Student: How does a nanobody grip a site that offers so many alanines and stretches of bare loop backbone, with charged residues scattered among them? The target is a bacterial DUF3168 domain-containing protein.

Target sequence: MSGRDLSGQLRRAVVAALLADPGVVALVGTRIYDYVPAAPAYPFLRCTTAIASPWEATGAVQGSLVRLQVDAFTKDYGRASAELLAAAVVAALDEADPAIPEGSLVSLQWRQSRLLDDPAEQGVTHGVIEFESIAAV

Starting nanobody: QVQLAETGGGLVQPGGARTLSCAASESISNFFETGWYRQAPGKPRELVAEINRGGNTEYGDSLKGRFTISRDNAANTVNLQMNNLAPEDTALYYCNAYSVERKSSKYYWGQGTQVTVSS

Co-folded model of the target and the binder:
Amino acid sequence: MSGRDLSGQLRRAVVAALLADPGVVALVGTRIYDYVPAAPAYPFLRCTTAIASPWEATGAVQGSLVRLQVDAFTKDYGRASAELLAAAVVAALDEADPAIPEGSLVSLQWRQSRLLDDPAEQGVTHGVIEFESIAAV
Amino acid sequence: QVQLAETGGGLVQPGGARTLSCAASESISNFFETGWYRQAPGKPRELVAEINRGGNTEYGDSLKGRFTISRDNAANTVNLQMNNLAPEDTALYYCNAYSVERKSSKYYWGQGTQVTVSS
């Protein structure tokens, strides 16, 4: 079986995990998007795949190496709200084991978080939270 | 243990229509998503349609418009209307339910119902 791109299934599983996490839901409710609406209520999350590549291991196992990105947007003084939301996202996803329909998760690991001032919207902090995942078929 | 039971499979002529139904042993509103997958011999299982708790739907490639998923909360079923069936739609159709917990999730699968489109 040739390489399979499992990034879409993994992104959807990650969104489901965030929507089911009490710590995340307490902060953003259901405001977790792939397409952000024109006038979103803050705070909110966006979840995307940044890089997907084939993963091959000795012994014929094949799958995907996926870098996922969760974007956190808060509109508040300073960065405290963004720090809190980023921590909640990490707590929900680091070493999580969500199921996917066409494979199994080998790993899902937090890689780094960065907080940026949003240049386009005053008072908004943009948290970039990156995860690495391996999904095998 | 969640149990899912598919009905509605069988033999269909090309161009025909068929509705599949999936009954669940607990309320379907408790799941994050419910839906339908299919598997033809020698091929991987593939998404046909899914509907989440909020009513948002997603379809497999090229199936939107011909196939429609719906949820009947009163009957506690997830239904798949299939129109304009072709031989390439021949497969074992599986109902599924997706349960999400803190840091983990699980798929539940039915036994499948065969749909065969013969010329």

Tutor: Small side chains leave little to wrap around, so close fit and well-placed hydrogen bonds should matter. All structures and outcomes here are computed, not measured. Numbering runs sequentially along each chain rather than following an antibody scheme, and every change is in the binder.

Student: The first design is F32P/E50Q. Phe32 in CDR1 rests on target Ala16 and Leu19, and Glu50 in CDR2 forms a salt bridge with target Arg12. What happens?

Tutor: Predicted affinity rises, and this becomes the parent sequence. Pro32 lies against target Ala16 and Ala20, and Gln50 against Arg12. Binder Asn52 now reaches target Leu19, while binder Arg53 and Asn56 gain backbone hydrogen bonds. The smaller ring may let CDR2 settle closer, though neither change is isolated.

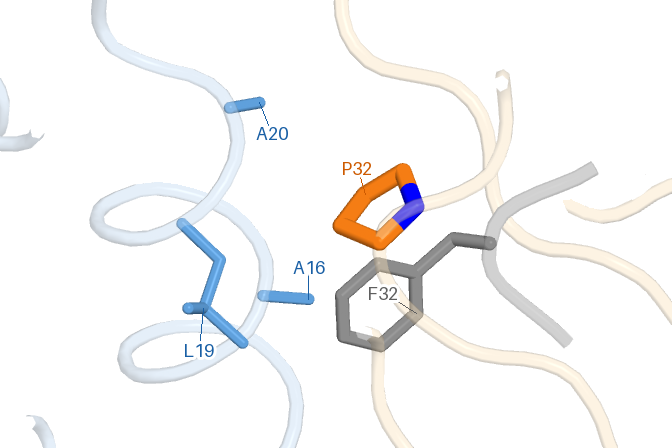
F32P beside target Ala16, Leu19 and Ala20, with the old side chain gray, the new one orange and the target blue. Here and below, any dashes link polar atoms that lie close in one sampled model; the text counts only contacts that most of the models share.

Student: What about E33K/V100I/K103R? Glu33 in CDR1 grazes target Arg12 and Ala16. In CDR3, Val100 meets target Ala20, and Lys103 hydrogen-bonds to the backbone of target Ala91, Asp94 and Asp97.

Tutor: Computed binding goes down sharply, with no reliable pose. Lys33 may repel target Arg12, or arginine may not fit the lysine's backbone contacts.

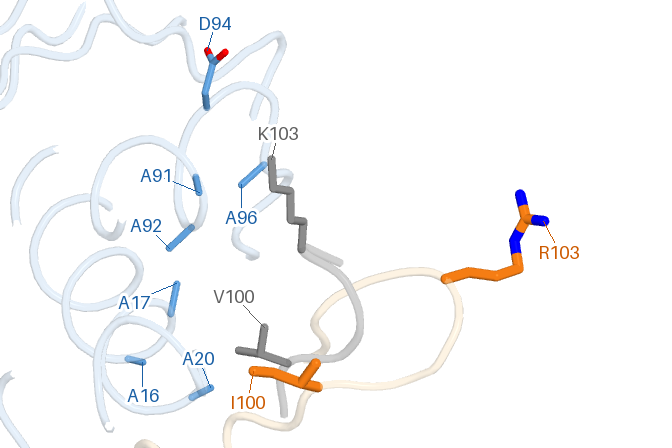
K103R and V100I on the parent's pose, near target Ala20, Ala91 and Asp94.

Student: Next is N56L/S104N/S105G. Asn56 in CDR2 bonds to the backbone of target Ile32. In CDR3, Ser104 brushes target Asp97, and Ser105 bonds to the backbone of Asp97 and Ala99.

Tutor: This is predicted to be beneficial and becomes the parent sequence. Leu56 leans on target Tyr33, Asn104 stays peripheral, and Gly105 pairs backbone to backbone with target Asp97. Glycine may help the two loops lie together.

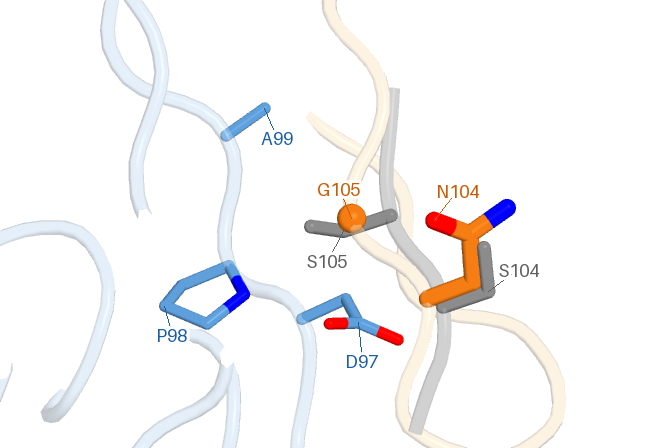
S105G and S104N beside target Asp97, Pro98 and Ala99.

Student: And E58M/G105D/Y107K? Glu58 in CDR2 forms salt bridges with target Arg11 and Arg12, Gly105 has that backbone pairing, and Tyr107 in CDR3 covers target Ala99, Ile100 and Pro101.

Tutor: The set is predicted to destabilize the complex severely, and no dependable pose emerges. Methionine cannot keep the salt bridges, and Asp105 would bring negative charge near target Asp97. Any of the three could contribute.

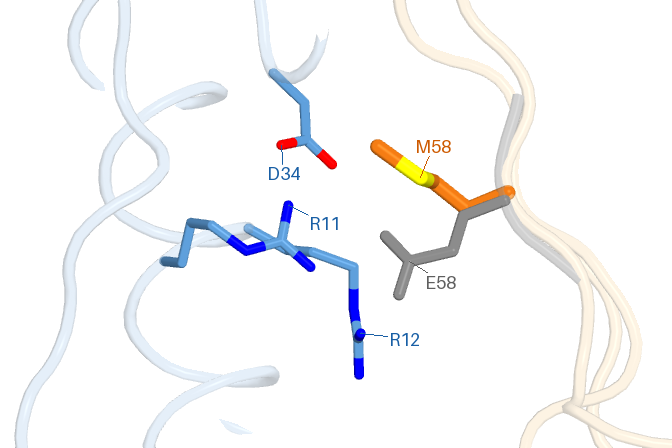
E58M on the parent's pose, near target Arg11, Arg12 and Asp34.

Student: In Q50D/K103W, Gln50 starts out hydrogen-bonded to target Arg12, and Lys103 to the backbone around target Asp94. How does that fare?

Tutor: Predicted affinity falls steeply, and the binder's placement becomes uncertain. Tryptophan lacks the slender, positively charged tip that suits backbone carbonyls, though the shorter Asp50 may also cost something.

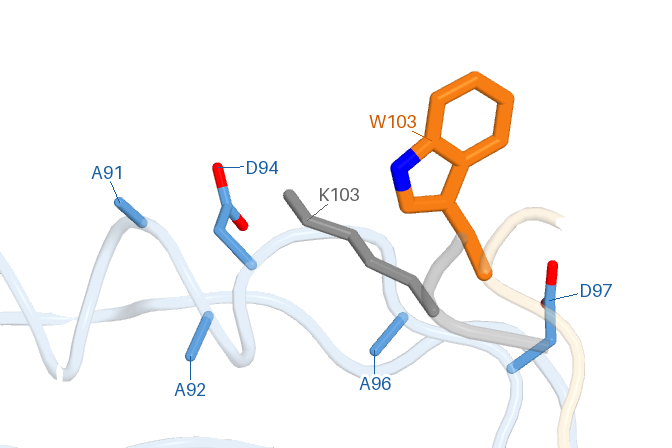
K103W on the parent's pose, near target Ala91, Asp94 and Asp97.

Student: What does Y98G do alone? Tyr98 in CDR3 touches target Ala13, Ala16 and Ala99, and bonds to the Ala99 backbone.

Tutor: It is predicted to be strongly deleterious. Gly98 keeps no stable contact and the pose shifts. Binder Arg45 and Trp109 reach target Glu102, but Lys103 loses its bonds to target Ala91 and Asp94. The ring probably braces the binder between helix and loop.

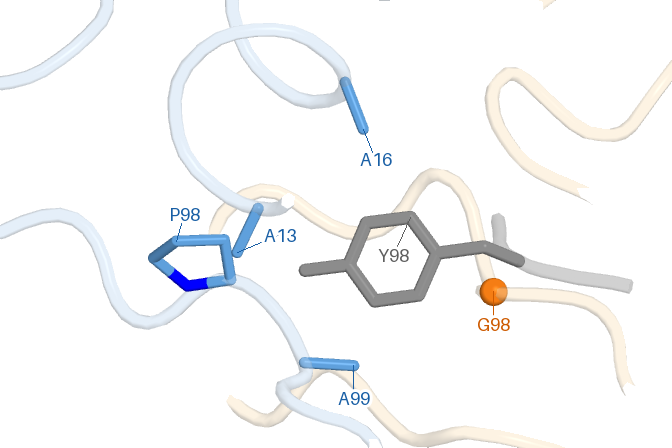
Y98G beside target Ala13, Ala16, Pro98 and Ala99.

Student: Then comes R53I/E58G/Y98F. Arg53 in CDR2 bonds to the backbone of target Leu19, Glu58 pairs with the target arginines, and Tyr98 spans helix and loop.

Tutor: Computed binding drops a long way, without a trustworthy pose. Polar groups vanish at all three positions, so this cannot tell us whether the tyrosine hydroxyl itself matters.

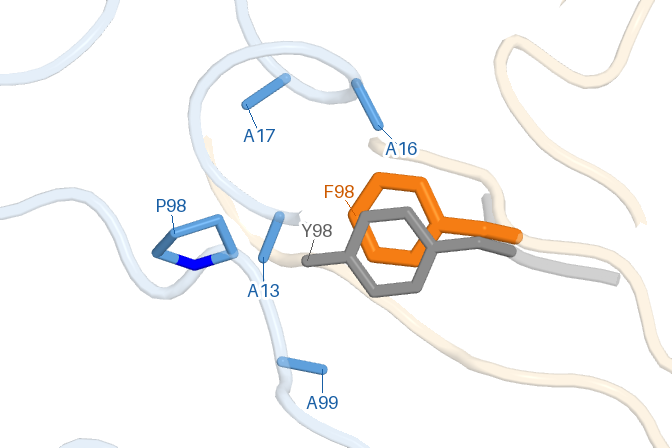
Y98F near target Ala13, Ala16 and Ala99.

Student: What if L56N restores asparagine where Leu56 leans on target Tyr33?

Tutor: That is predicted to be neutral, and the parent sequence stays. Asn56 makes no lasting contact. The earlier gain therefore probably comes from the changes at binder positions 104 and 105.

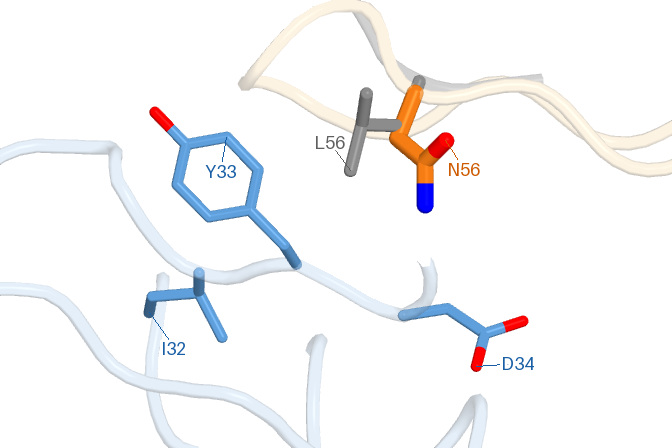
L56N beside target Ile32, Tyr33 and Asp34.

Student: And L56R, replacing the same contact with target Tyr33?

Tutor: It is predicted to weaken binding greatly, and no convincing pose remains. A long cation may be awkward near target Arg11 and Arg12, but the contacts do not settle the cause.

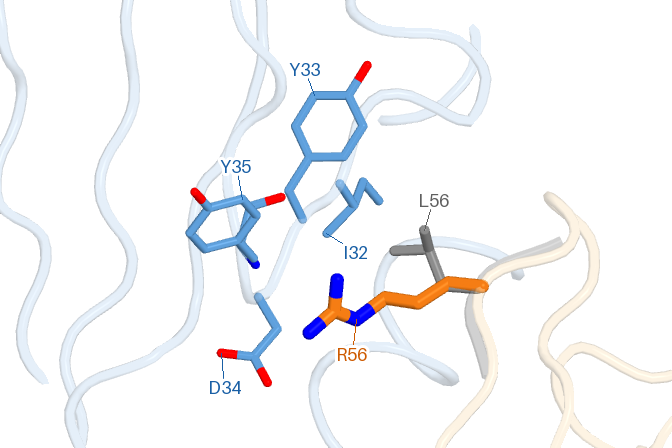
L56R on the parent's pose, near target Ile32, Tyr33, Asp34 and Tyr35.

Student: How about L56S at that spot by target Tyr33?

Tutor: Predicted affinity is essentially unchanged, so leucine stays. Ser56 has no consistent partner, again suggesting that this contact is dispensable.

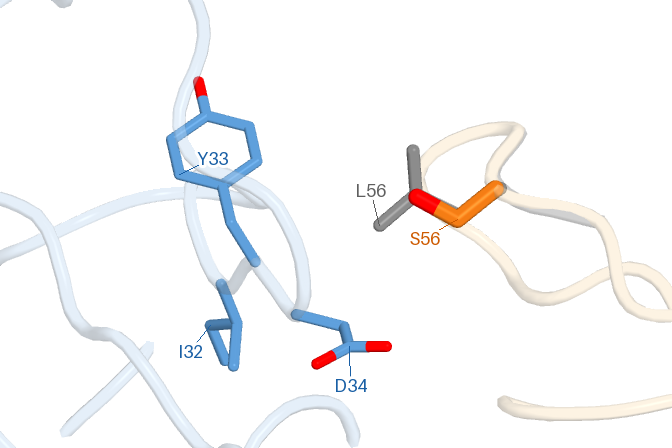
L56S beside target Ile32, Tyr33 and Asp34.

Student: Now N52W/G105N. Asn52 in CDR2 touches target Leu19, and Gly105 pairs with the backbone of target Asp97.

Tutor: Together they are predicted to be highly deleterious. Trp52 spreads over target Arg12, Val15, Ala16 and Leu19, and Asn105 bonds to the Asp97 backbone, but binder Lys103 loses target Asp94 and Ala96. Either added side chain might push CDR3 out of place.

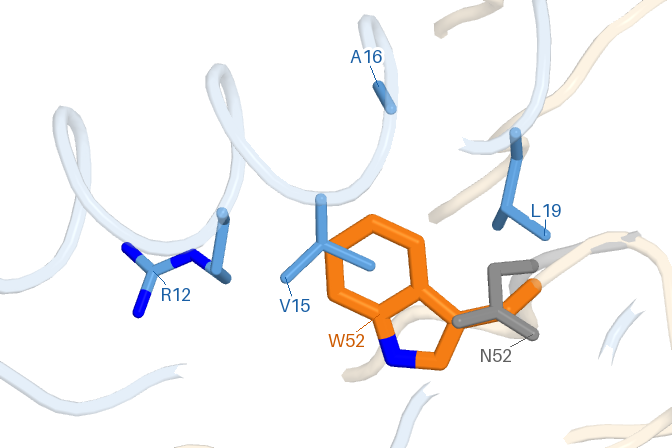
N52W beside target Arg12, Val15, Ala16 and Leu19.

Student: What about G54L? Gly54 in CDR2 only skims target Leu19 and Thr30.

Tutor: Computed binding goes down heavily, leaving the pose unresolved. There may be no room for leucine, or the turn may need backbone angles that glycine adopts most easily.

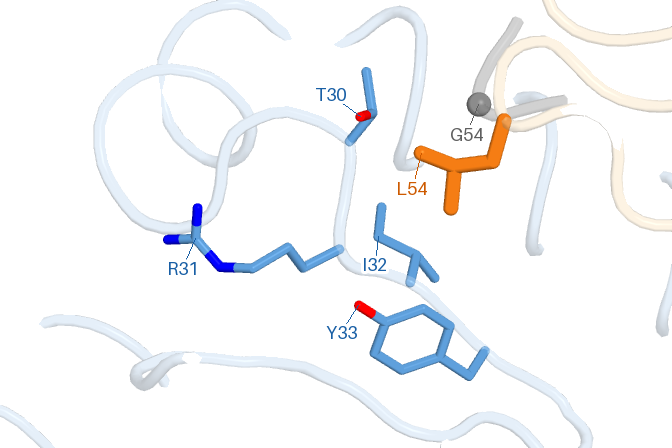
G54L on the parent's pose, near target Thr30, Arg31, Ile32 and Tyr33.

Student: And P32A/G54P/L56Y? Pro32 sits on target Ala16, Gly54 skims target Leu19 and Thr30, and Leu56 meets target Tyr33.

Tutor: Predicted affinity falls. Pro54 presses on target Leu19 and Thr30, while Ala32 and Tyr56 make only faint contact. Binder Asn52 and Arg53 both lose target Leu19, which suggests a displaced CDR2, though no single change can be blamed.

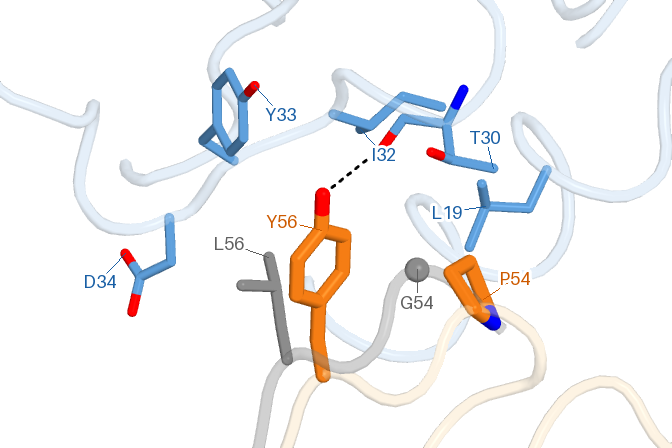
L56Y and G54P near target Leu19, Thr30 and Tyr33.

Student: What does Y107R do, given that Tyr107 covers target Ala99, Ile100 and Pro101?

Tutor: It is predicted to stabilize the complex and becomes the parent sequence. Arg107 keeps that packing and bonds to the Ala99 backbone, which binder Tyr98 no longer does. Framework Arg45 gains a salt bridge with target Glu102. Arginine probably suits this acidic loop by combining a greasy stem with a charged, hydrogen-bonding tip.

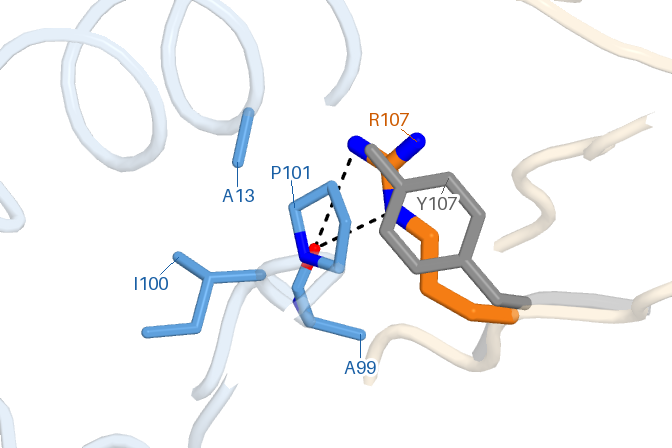
Y107R beside target Ala13, Ala99, Ile100 and Pro101.

Student: How does G54V fare, where glycine lightly touches target Leu19 and Thr30?

Tutor: It is predicted to weaken binding substantially, although Val54 rests against target Thr30. Together with the leucine and proline results, this suggests that the turn needs glycine's small size or flexibility.

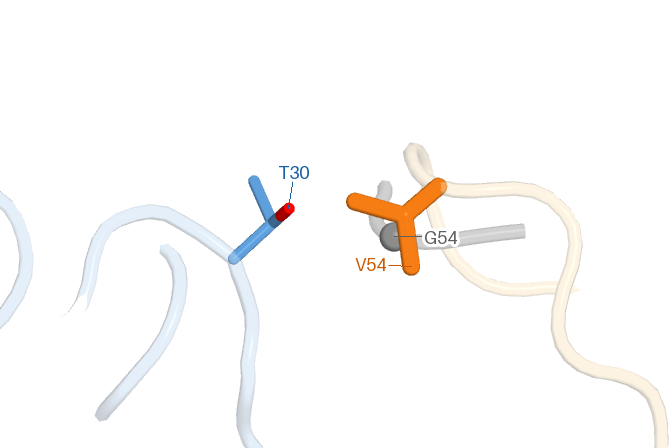
G54V beside target Thr30.

Student: Next is N52F, where Asn52 touches target Leu19.

Tutor: Computed binding goes up, making this the parent sequence. Phe52 covers target Arg12, Val15, Ala16 and Leu19, probably burying a hydrophobic patch on the helix. Tryptophan reaches the same residues, so that design may suffer from the larger ring or from the accompanying G105N.

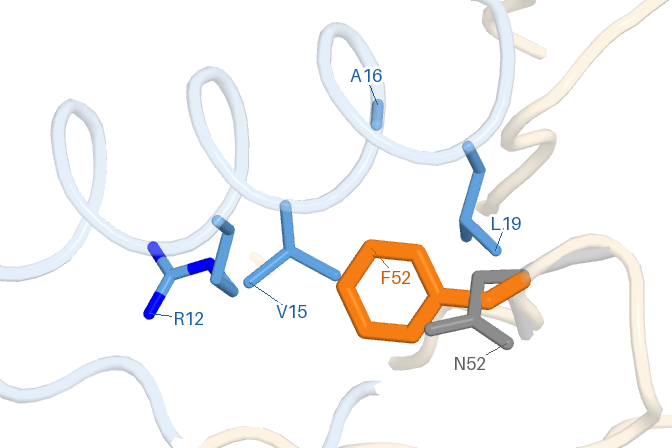
N52F beside target Arg12, Val15, Ala16 and Leu19.

Student: In this background, what does L56N do to the leucine lying on target Tyr33?

Tutor: Again it is predicted to be neutral, and leucine is retained. Asn56 now bonds to the backbone of target Ile32, apparently an even trade.

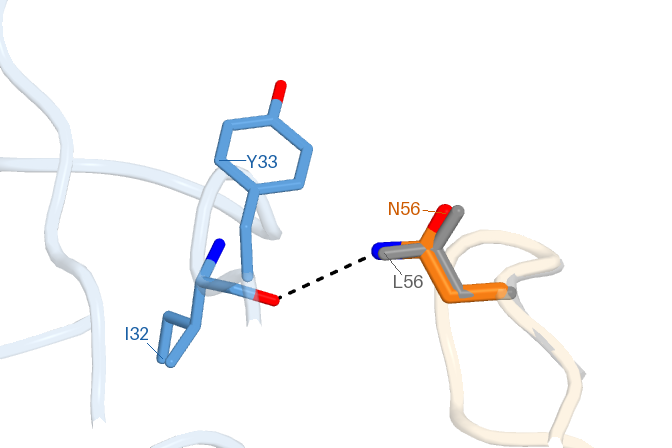
L56N beside target Ile32 and Tyr33.

Student: And N104D, where Asn104 just brushes target Asp97?

Tutor: Computed binding holds about level, so the parent sequence stays. Asp104 puts a like charge near target Asp97, perhaps tolerated because water screens this edge, and binder Tyr98 picks up target Ala17.

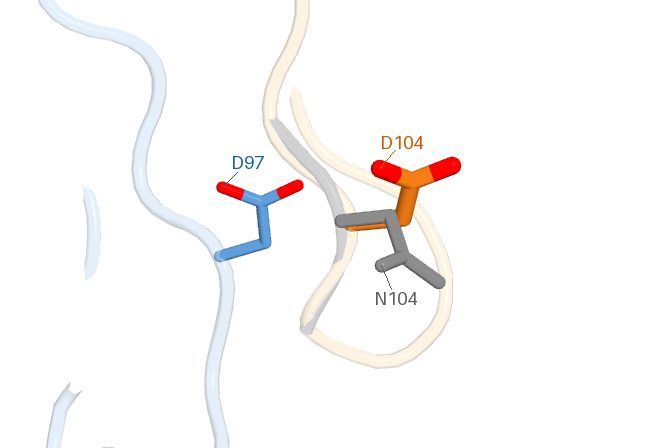
N104D beside target Asp97.

Student: Which design is best overall, and what does this target want?

Tutor: The best carries F32P/E50Q/N52F/N56L/S104N/S105G/Y107R. It is predicted to bind far better than the start, with a confidently modelled interface.

Final sequence: QVQLAETGGGLVQPGGARTLSCAASESISNFPETGWYRQAPGKPRELVAQIFRGGLTEYGDSLKGRFTISRDNAANTVNLQMNNLAPEDTALYYCNAYSVERKNGKRYWGQGTQVTVSS

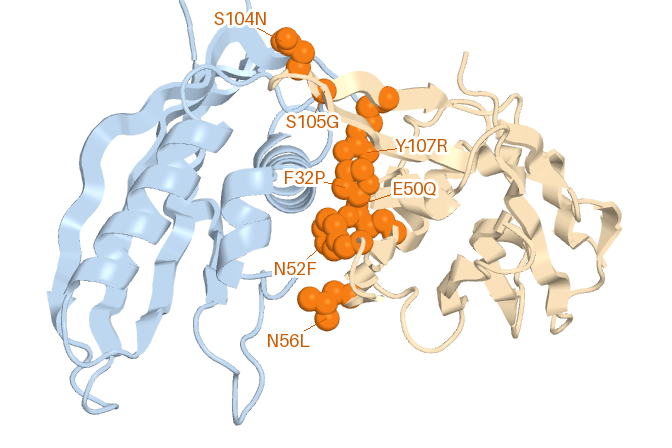
The final complex, target pale blue and binder pale orange, with side chains that differ from the start as orange spheres.

Tutor: The predictions favor a binder that holds both the target's Arg11 to Ala20 helix and its Asp94 to Glu102 loop. Single changes give the clearest support to Phe52 on the helix's hydrophobic patch, the Tyr98 ring between helix and loop, Arg107 on the loop, and glycine at binder position 54.

With less certainty, since they change only in combinations, the predictions favor compact Pro32 against the helix, Gln50 and acidic Glu58 at the target's arginines, and Arg53, Lys103 and Gly105 bonding to target backbone. Binder position 56 accepts leucine, asparagine or serine, and 104 accepts asparagine or aspartate.

They argue against bulk at binder position 54, arginine at 56 and removing the ring at 98. Added contacts alone do not ensure better predicted binding, particularly when Lys103 loses its hold on the target's backbone.